Nanobody variants against a putative endonuclease from Myxococcota

Target sequence: MPERRYTVYLLRCADGSLYAGITDDLARRLATHNAGKGAKYTRARLPVEVAWKRGQQLPRHARQLEYALKALRRADKERLVAGDLALWRRLRRLAVTPL

Starting nanobody, numbered sequentially along the chain: EVQLVESGGGLVQAGGSLRLSCAASGFTVSYWAMGWYRQAPGKQRVVVASIKNTGSTYYSNSVKGRFTISRDNAKNTVYLQMNSLKPEDTAVYYCAKLIVVGGADEDEYLNYWGQGTQVTVSS

Here is the predicted structure of the unmutated complex.
């Protein structure tokens, strides 16, 4: 069976911060966050809005990408939102390369 | 509700200047990539200039050195200063909020548009 595909994303929170996550249904997940039923981090910082996303990720790649995104400094998350392709390609390569 | 309201267009002689304004509401402009696009009659809407959330700017080759994009975060407003205008700059100019979206291997942008403002440059 084909593996389920995920979207990795950054949300812009009301305080200007960026929250990283993954989901197989971004529209539903965004609605969950904005209804105050998401993560603790976003519940304190509503409303939230999609600032950056990359779809069509395999499950293991999505989990690795989420981990890598959460570990980024704020400045690097801002670079992704600004469309820094080189940074994205580095993160993607890390996620798909076996250790 | 995201709204973008362009103003400052008009009729100007070749060699003249205009300053376009894009007043934004429903979001903070400094958190996003913002852009100016233009569409001449019968042509595709094309990018003119952009300013990223990081502050970096981009200009198309046709306007580089003549146009300047800027923002005023206190007024939540993006500007396009247009100098040395040419008849080929005649178009409807649109402000846009840009979001990076894409699949595994490609960059795309999802744009939210304003209503546009007409710029007409006479010879």
């Amino acid at each position: 069976m084909p593996e389920r595909r995920y979207t990795v994303y950054l949300l812009r929170c009301a305080d200007g911060s960026l929250y990283a996550g993954i989901t197989d249904d971004l529209a539903r997940r965004l609605a969950t966050h904005n209804a105050g039923k998401g993560a603790k981090y976003t519940r304190a910082r509503l409303p939230v809005e999609v600032a950056w996303k990359r779809g069509q990720q395999l499950p293991r790649h999505a989990r690795q990408l989420e981990y890598a995104l959460k570990a980024l400094r704020r400045a690097d998350k801002e670079r992704l939102v600004a469309g820094d392709l080189a940074l994205w390609r580095r993160l993607r390569r890390l996620a798909v390369t076996p250790l | 509700e995201v709204q973008l309201v362009e103003s400052g267009g008009g009729l100007v002689q070749a060699g003249g200047s205009l300053r376009l304004s894009c007043a934004a509401s429903g979001f903070t402009v400094s958190y996003w990539a913002m852009g100016w696009y233009r569409q001449a009659p019968g042509k595709q809407r094309v990018v003119v200039a952009s300013i990223k959330n990081t502050g970096s700017t981009y200009y198309s080759n046709s306007v580089k050195g003549r146009f300047t994009i800027s923002r005023d975060n206190a007024k939540n407003t993006v500007y396009l200063q247009m100098n040395s205008l040419k008849p080929e700059d005649t178009a409807v100019y649109y402000c846009a909020k840009l979001i990076v979206v894409g699949g595994a291997d490609e960059d795309e942008y999802l744009n939210y548009w304003g209503q546009g403002t007409q710029v007409t440059v006479s010879s």

All structures and outcomes here are computed predictions, not measurements, and real binding may differ.

The first variant changes the binder's CDR3, with G to L at position 102 and D to E at position 107. In the parent, G102 shares a backbone hydrogen bond with target G55, and D107 forms a salt bridge with target R54. Introducing these mutations lowers the binder's predicted affinity. The variant cannot be placed reliably on the target, so its contacts are unknown. Leucine may restrict a backbone shape that glycine allows, though the longer acid could also contribute. The starting design remains the parent.

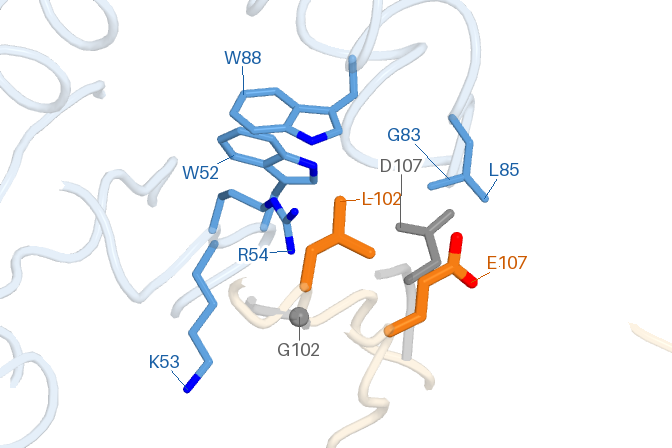
G to L at position 102 and D to E at position 107 near target K53, R54 and L85, with old side chains gray, new ones orange and target residues blue. Here and below, any dashes link polar atoms that lie close in one sampled model; the description keeps to bonds found in a majority of the models.

The next variant has W to M at position 32, in CDR1, and D to F at position 107. W32 lies against target R12, E49, V50 and A51, while D107 pairs with target R54. The modelled interface after these mutations is plausibly less stable. No dependable binding arrangement emerges. Losing a flat ring against the target's strands is one possible cost, and fitting a bulky ring at 107 is another. Neither mutation is kept.

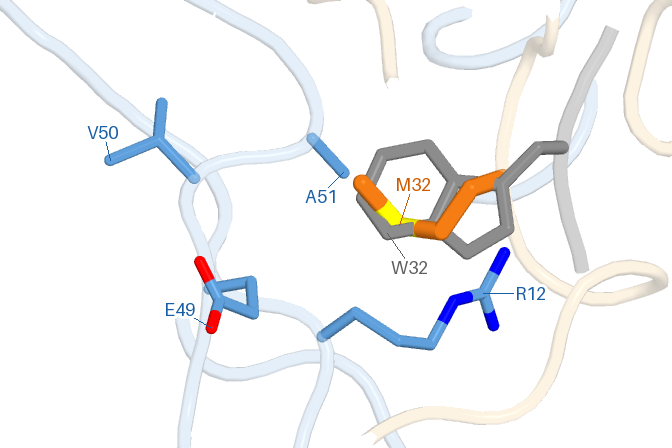
W to M at position 32, beside target R12, E49, V50 and A51.

In CDR3, K to V at position 97 is paired with I to V at position 99. K97 makes a salt bridge with target E49, and I99 rests on target A51. With both valines in place, the binder is predicted to bind more loosely. Its position on the target is uncertain. Valine cannot replace lysine's charge and has less reach than isoleucine, so either change could matter. The parent stands.

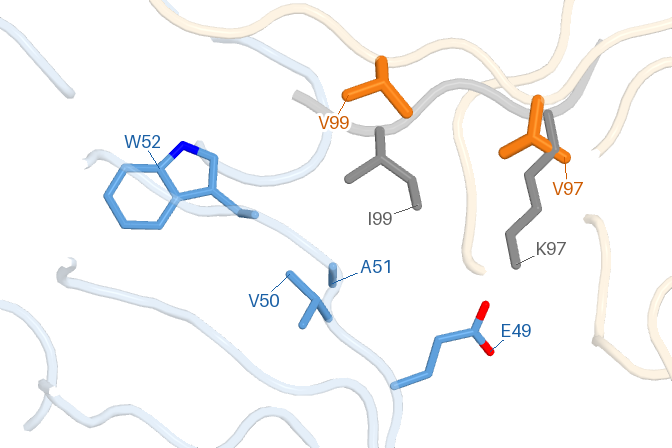
K to V at position 97 and I to V at position 99, laid onto the parent's pose near target E49 and A51.

CDR2 receives K to Y at position 52 and N to T at position 53. K52 touches target A82 and hydrogen-bonds to its backbone. N53 bonds to the backbone of target E78 and A82 and to the E78 side chain, while lying against V81 and A82. Put simply, the pair is expected to make the binder stick less tightly. The prediction settles on no clear complex. Disrupted hydrogen bonding at the end of this target helix is a reasonable explanation, and both mutations are dropped.

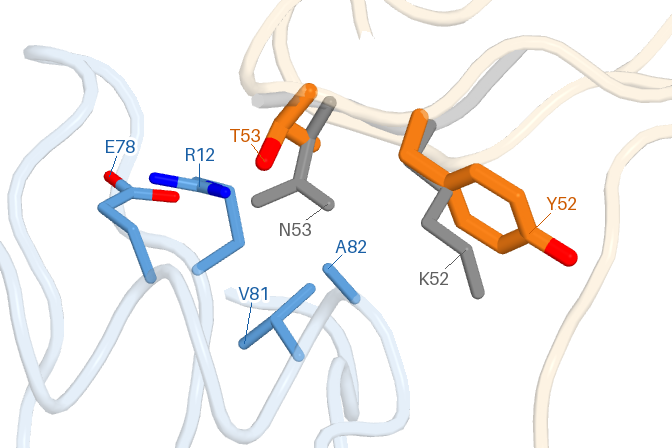
K to Y at position 52 and N to T at position 53, overlaid on the parent's pose beside target E78, V81 and A82.

N to T at position 53 now comes with E to D at position 106. N53 holds the target helix at E78 and A82, and the backbone of E106 hydrogen-bonds to target R54. Once these are in the sequence, predicted affinity is lower. There is no trustworthy structure to read contacts from. Aspartate could in principle keep a backbone bond, which makes threonine the likelier cause, although it is not tested alone. The parent is unchanged.

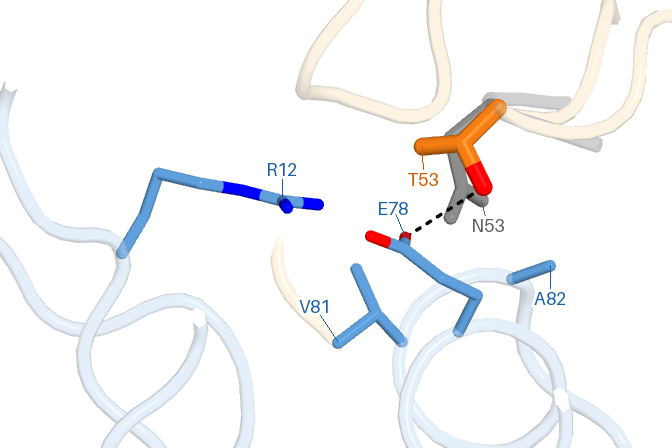
N to T at position 53, with target E78, V81 and A82.

Another CDR3 variant carries G to N at position 103 and D to L at position 107. G103 only grazes target R54, G55 and Q57, and D107 has its salt bridge to target R54. Introducing the pair raises the binder's predicted affinity. N103 now sits against target Q56, and L107 against target G83 and L85. The backbones of binder V101 and A104 gain hydrogen bonds to target R54 and W88 respectively, while the bonds from binder K52 to target A82 and binder A104 to target G55 disappear. Nonpolar packing near L85 and a resettled loop may outweigh the lost salt bridge, but the mutations cannot be credited separately. This variant becomes the parent.

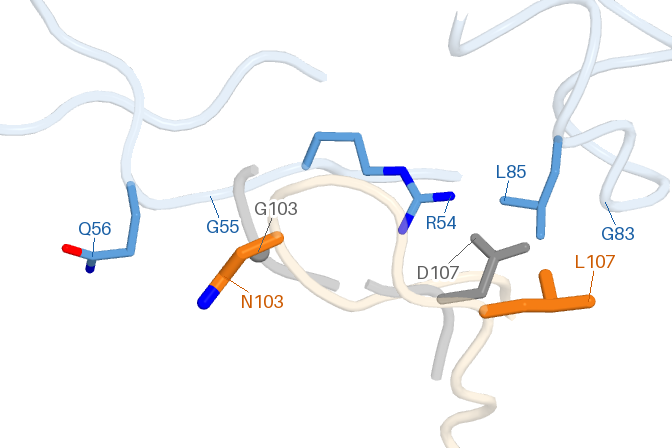
G to N at position 103 and D to L at position 107, among target R54, Q56, G83 and L85.

On this parent, Y to G at position 31 is combined with I to V at position 99. Y31 covers target R12 and G16 and bonds to R12 through its backbone, while I99 touches target A51. The modelled interface is plausibly far less stable afterward, and the binder has no well-defined placement. Glycine removes the ring and probably loosens CDR1, while valine trims a nonpolar contact. Neither is carried forward.

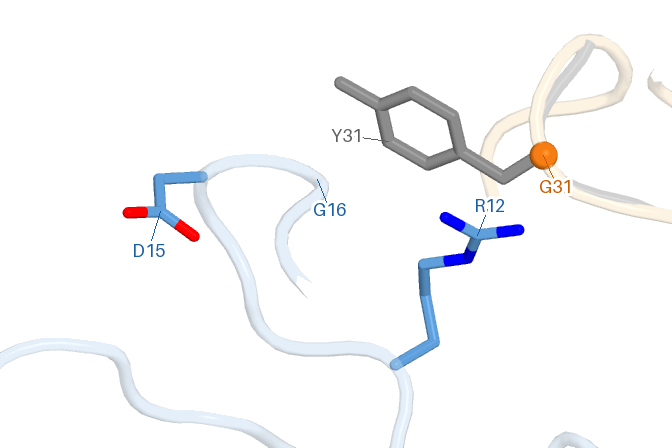
Y to G at position 31, superimposed on the parent's pose near target R12, D15 and G16.

N to T at position 53 and E to D at position 106 are next applied to the current parent. N53 still bonds to target E78 and A82, and the E106 backbone to target R54. In this form the binder is expected to bind far more loosely. Its contacts cannot be assigned with confidence. The revised CDR3 apparently does not compensate for this pair, so the parent is retained.

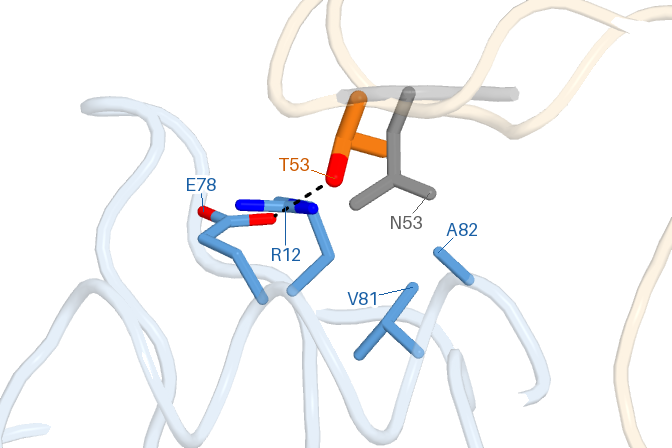
N to T at position 53, shown against target R12, E78, V81 and A82.

The following variant has A to P at position 33 and A to L at position 104. A33, in CDR1, has no consistent target contact. A104 touches target R92, and its backbone bonds to target W88. Put simply, these mutations are predicted to make the binder stick far more tightly. P33 meets target V81, while L104 keeps the alanine's contacts and adds a backbone hydrogen bond to target R54. Proline may stiffen CDR1 while offering a nonpolar surface to the helix, and leucine may fit better along the R92 side chain. Either or both could explain the gain, and both enter the parent.

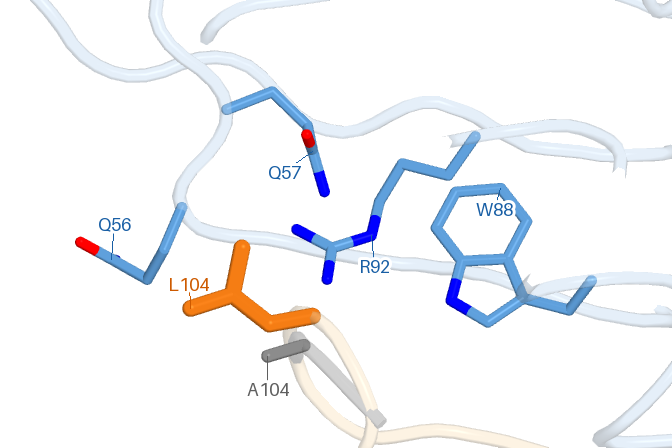
A to L at position 104, near target Q56, Q57, W88 and R92.

Next come Y to L at position 31 and T to D at position 54. Y31 lies over target R12 and G16, and T54, in CDR2, leans on target E78. Once both are in the sequence, computed affinity is lower. L31 keeps the contacts with target R12 but loses G16, and D54 makes no lasting contact. Binder N53 also loses its packing against target V81 and its bond to the A82 backbone. Repulsion between the new aspartate and target E78 may displace CDR2, and leucine covers less surface than tyrosine. The variant is set aside.

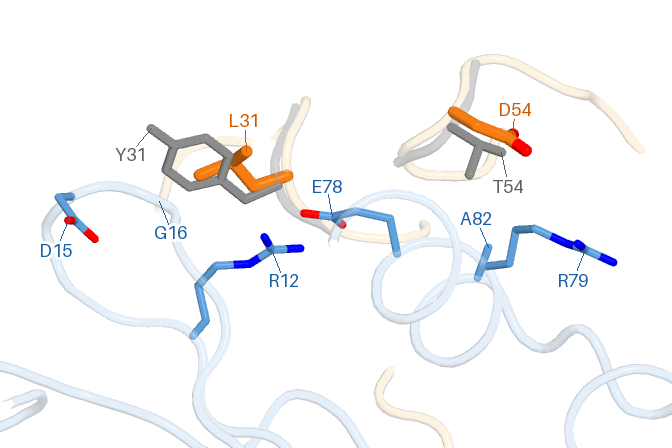
Y to L at position 31 and T to D at position 54, with target R12, G16, E78 and A82.

V to E at position 100 is tried with L to N at position 104. V100 packs against target W52 and pairs its backbone with that of target K53. L104 contacts target R92 and makes backbone bonds to R54 and W88. Introducing these polar residues sharply lowers predicted affinity, leaving no credible bound structure. Burying a charge beside target W52 is probably costly, and lost nonpolar bulk at 104 may add to that. The parent stays.

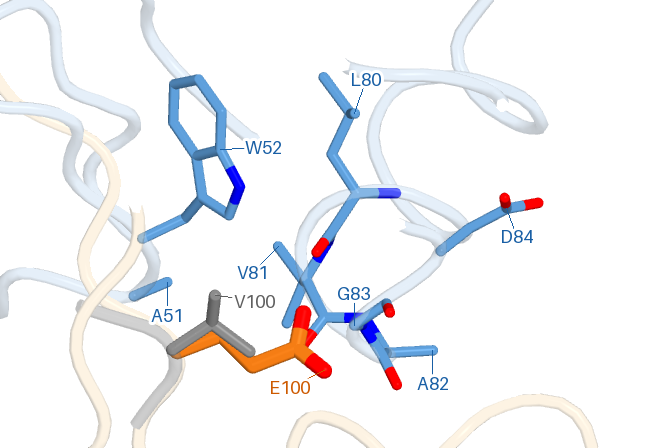
V to E at position 100, laid onto the parent's pose among target W52, V81 and G83.

A further variant pairs W to F at position 32 with N to H at position 111. W32 spans target R12, E49, V50 and A51, whereas N111, in CDR3, has no regular partner on the target. The modelled interface after these mutations is plausibly more stable. F32 keeps target R12, E49 and A51 but gives up V50, and H111 makes no persistent contact either. The contacts do not explain the improvement. Both mutations pass into the parent.

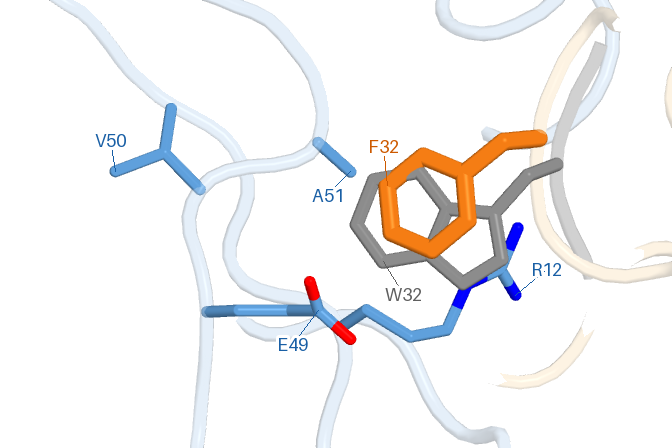
W to F at position 32, facing target R12, E49, V50 and A51.

N to T at position 53 is now joined by N to G at position 103. N53 engages target E78, V81 and A82, and N103 touches target G55 and Q56. With these substitutions, the binder is predicted to bind far more loosely. T53 and G103 both merely brush the target. Binder F32 loses target R12, binder T54 loses target E78, and the V101 backbone no longer bonds to target R54. Threonine, short and branched, seems unable to reproduce the amide's hydrogen bonds, which fits the decline of every variant containing T53. The parent is kept.

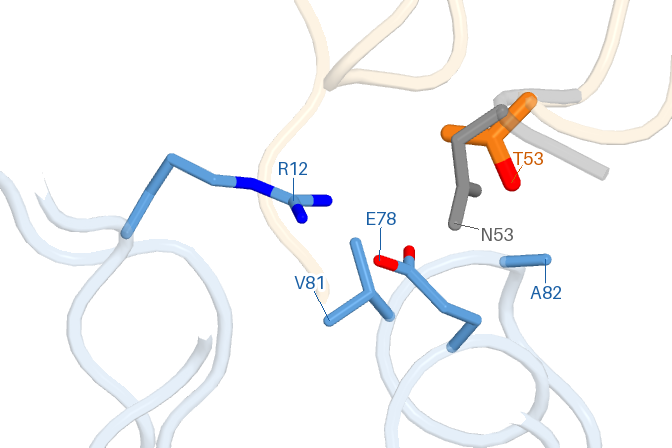
N to T at position 53, next to target E78, V81 and A82.

Y to T at position 31 accompanies I to D at position 99. Y31 contacts target R12 and G16, and I99 now rests on both V50 and A51 of the target. Put simply, the binder is expected to stick much less tightly. The prediction gives no firm orientation. A likely reading is that aspartate suits the nonpolar patch poorly, especially near target E49, while threonine cannot supply tyrosine's broad surface. Both are discarded.

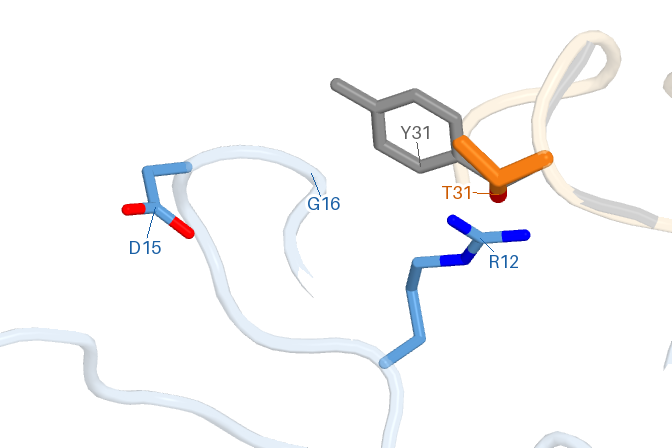
Y to T at position 31, overlaid on the parent's pose by target R12, D15 and G16.

The next pair is N to Y at position 53 and V to I at position 100. N53 bonds to target E78 and A82, and V100 sits against target W52 with a backbone bond to K53. Once these are in the sequence, predicted affinity is much lower, and the bound geometry is unresolved. Both replacements are larger, so crowding is possible at either site, and tyrosine also removes the amide. The parent does not change.

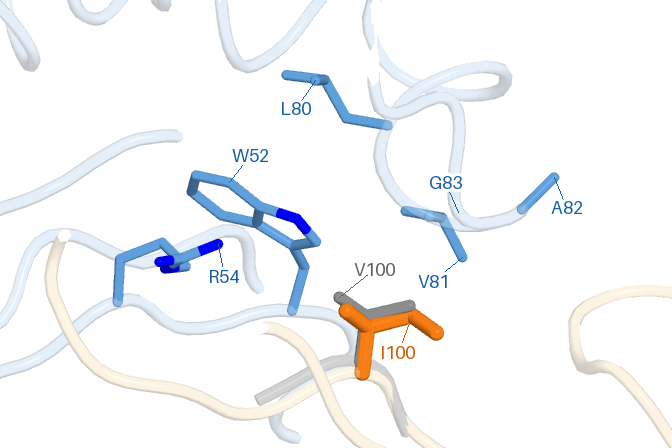
V to I at position 100, surrounded by target W52, R54, V81 and G83.

F to W at position 32 and N to G at position 103 restore starting residues. F32 touches target R12, E49 and A51, and N103 touches target G55 and Q56. Introducing them keeps predicted affinity about the same. W32 regains target V50, while G103 only skims the surface. Binder I99 loses target V50, binder D105 loses target R89, and the V101 backbone loses its bond to target R54. Unless the effects cancel, neither F32 nor N103 is essential, which also points to T53 as the main cost in its earlier pairing with G103. The parent is retained.

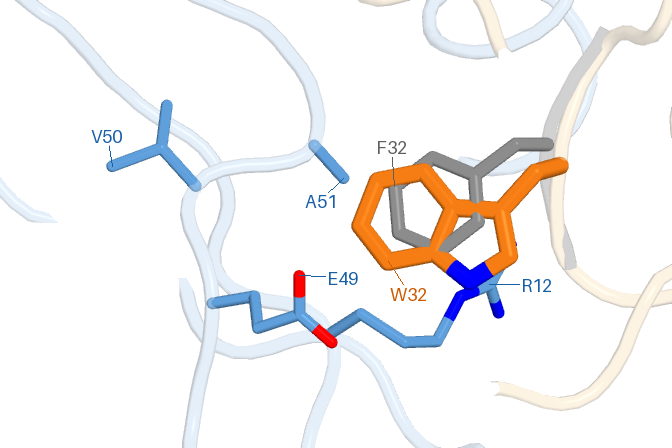
F to W at position 32, alongside target R12, E49, V50 and A51.

L to I at position 104 is combined with L to I at position 107. L104 lies against target R92 with a backbone bond to W88, and L107 touches target L85. The modelled interface is plausibly about as stable as before. Both isoleucines preserve those contacts. Binder I107 and V100 also reach target G83, and the N103 backbone bonds to target R54, but binder D105 loses its packing with target R89 and its salt bridge with R92. The gains and losses may balance, with either aliphatic shape tolerated. The parent keeps its leucines.

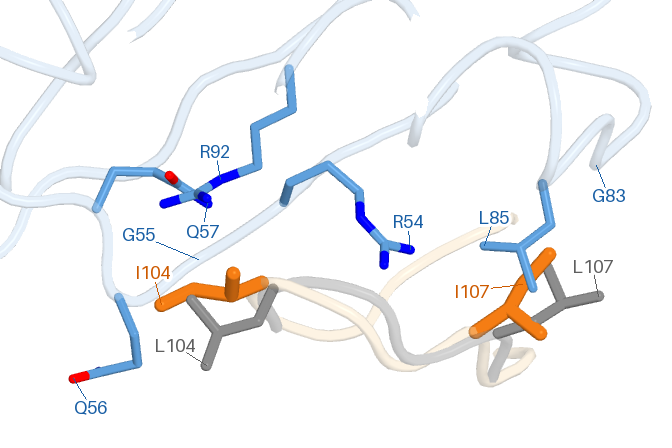
L to I at positions 104 and 107, near target R54, G83, L85 and R92.

The best design is this parent, which is predicted to bind far better than the start. It carries W to F at position 32, A to P at position 33, G to N at position 103, A to L at position 104, D to L at position 107 and N to H at position 111.

Final sequence: EVQLVESGGGLVQAGGSLRLSCAASGFTVSYFPMGWYRQAPGKQRVVVASIKNTGSTYYSNSVKGRFTISRDNAKNTVYLQMNSLKPEDTAVYYCAKLIVVGNLDELEYLHYWGQGTQVTVSS

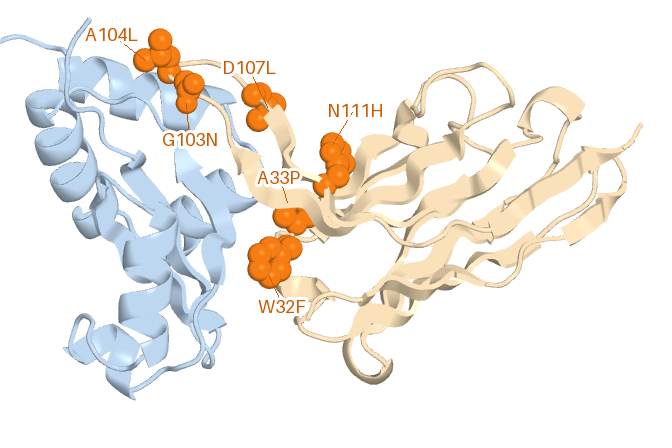
The whole final complex, with the target pale blue, the binder pale orange and side chains that differ from the start as orange spheres.

The predictions favor a binder whose CDR3 backbone, at positions 100 to 102, hydrogen-bonds along target K53 to G55, with nonpolar side chains around it. The best design uses isoleucine at 99 against target V50 and A51, valine at 100 against target W52, and glycine at 102. Leucine or isoleucine suits 104, by target R92, and 107, by target L85. Binder charges meet opposite ones, K97 with target E49 and D105 with target R92, although the latter pairing appears dispensable.

In CDR1, the favored designs have tyrosine at 31 and phenylalanine or tryptophan at 32 over target R12, with proline at 33 against target V81 and A82. In CDR2, the best-supported preference is asparagine at 53 for hydrogen bonds to target E78 and A82, flanked by binder K52 and T54. The predictions argue against replacing that asparagine, removing the rings at 31 or 32, or placing an acid at 54, 99 or 100. Because the mutations come in pairs, each preference at a single position remains an inference.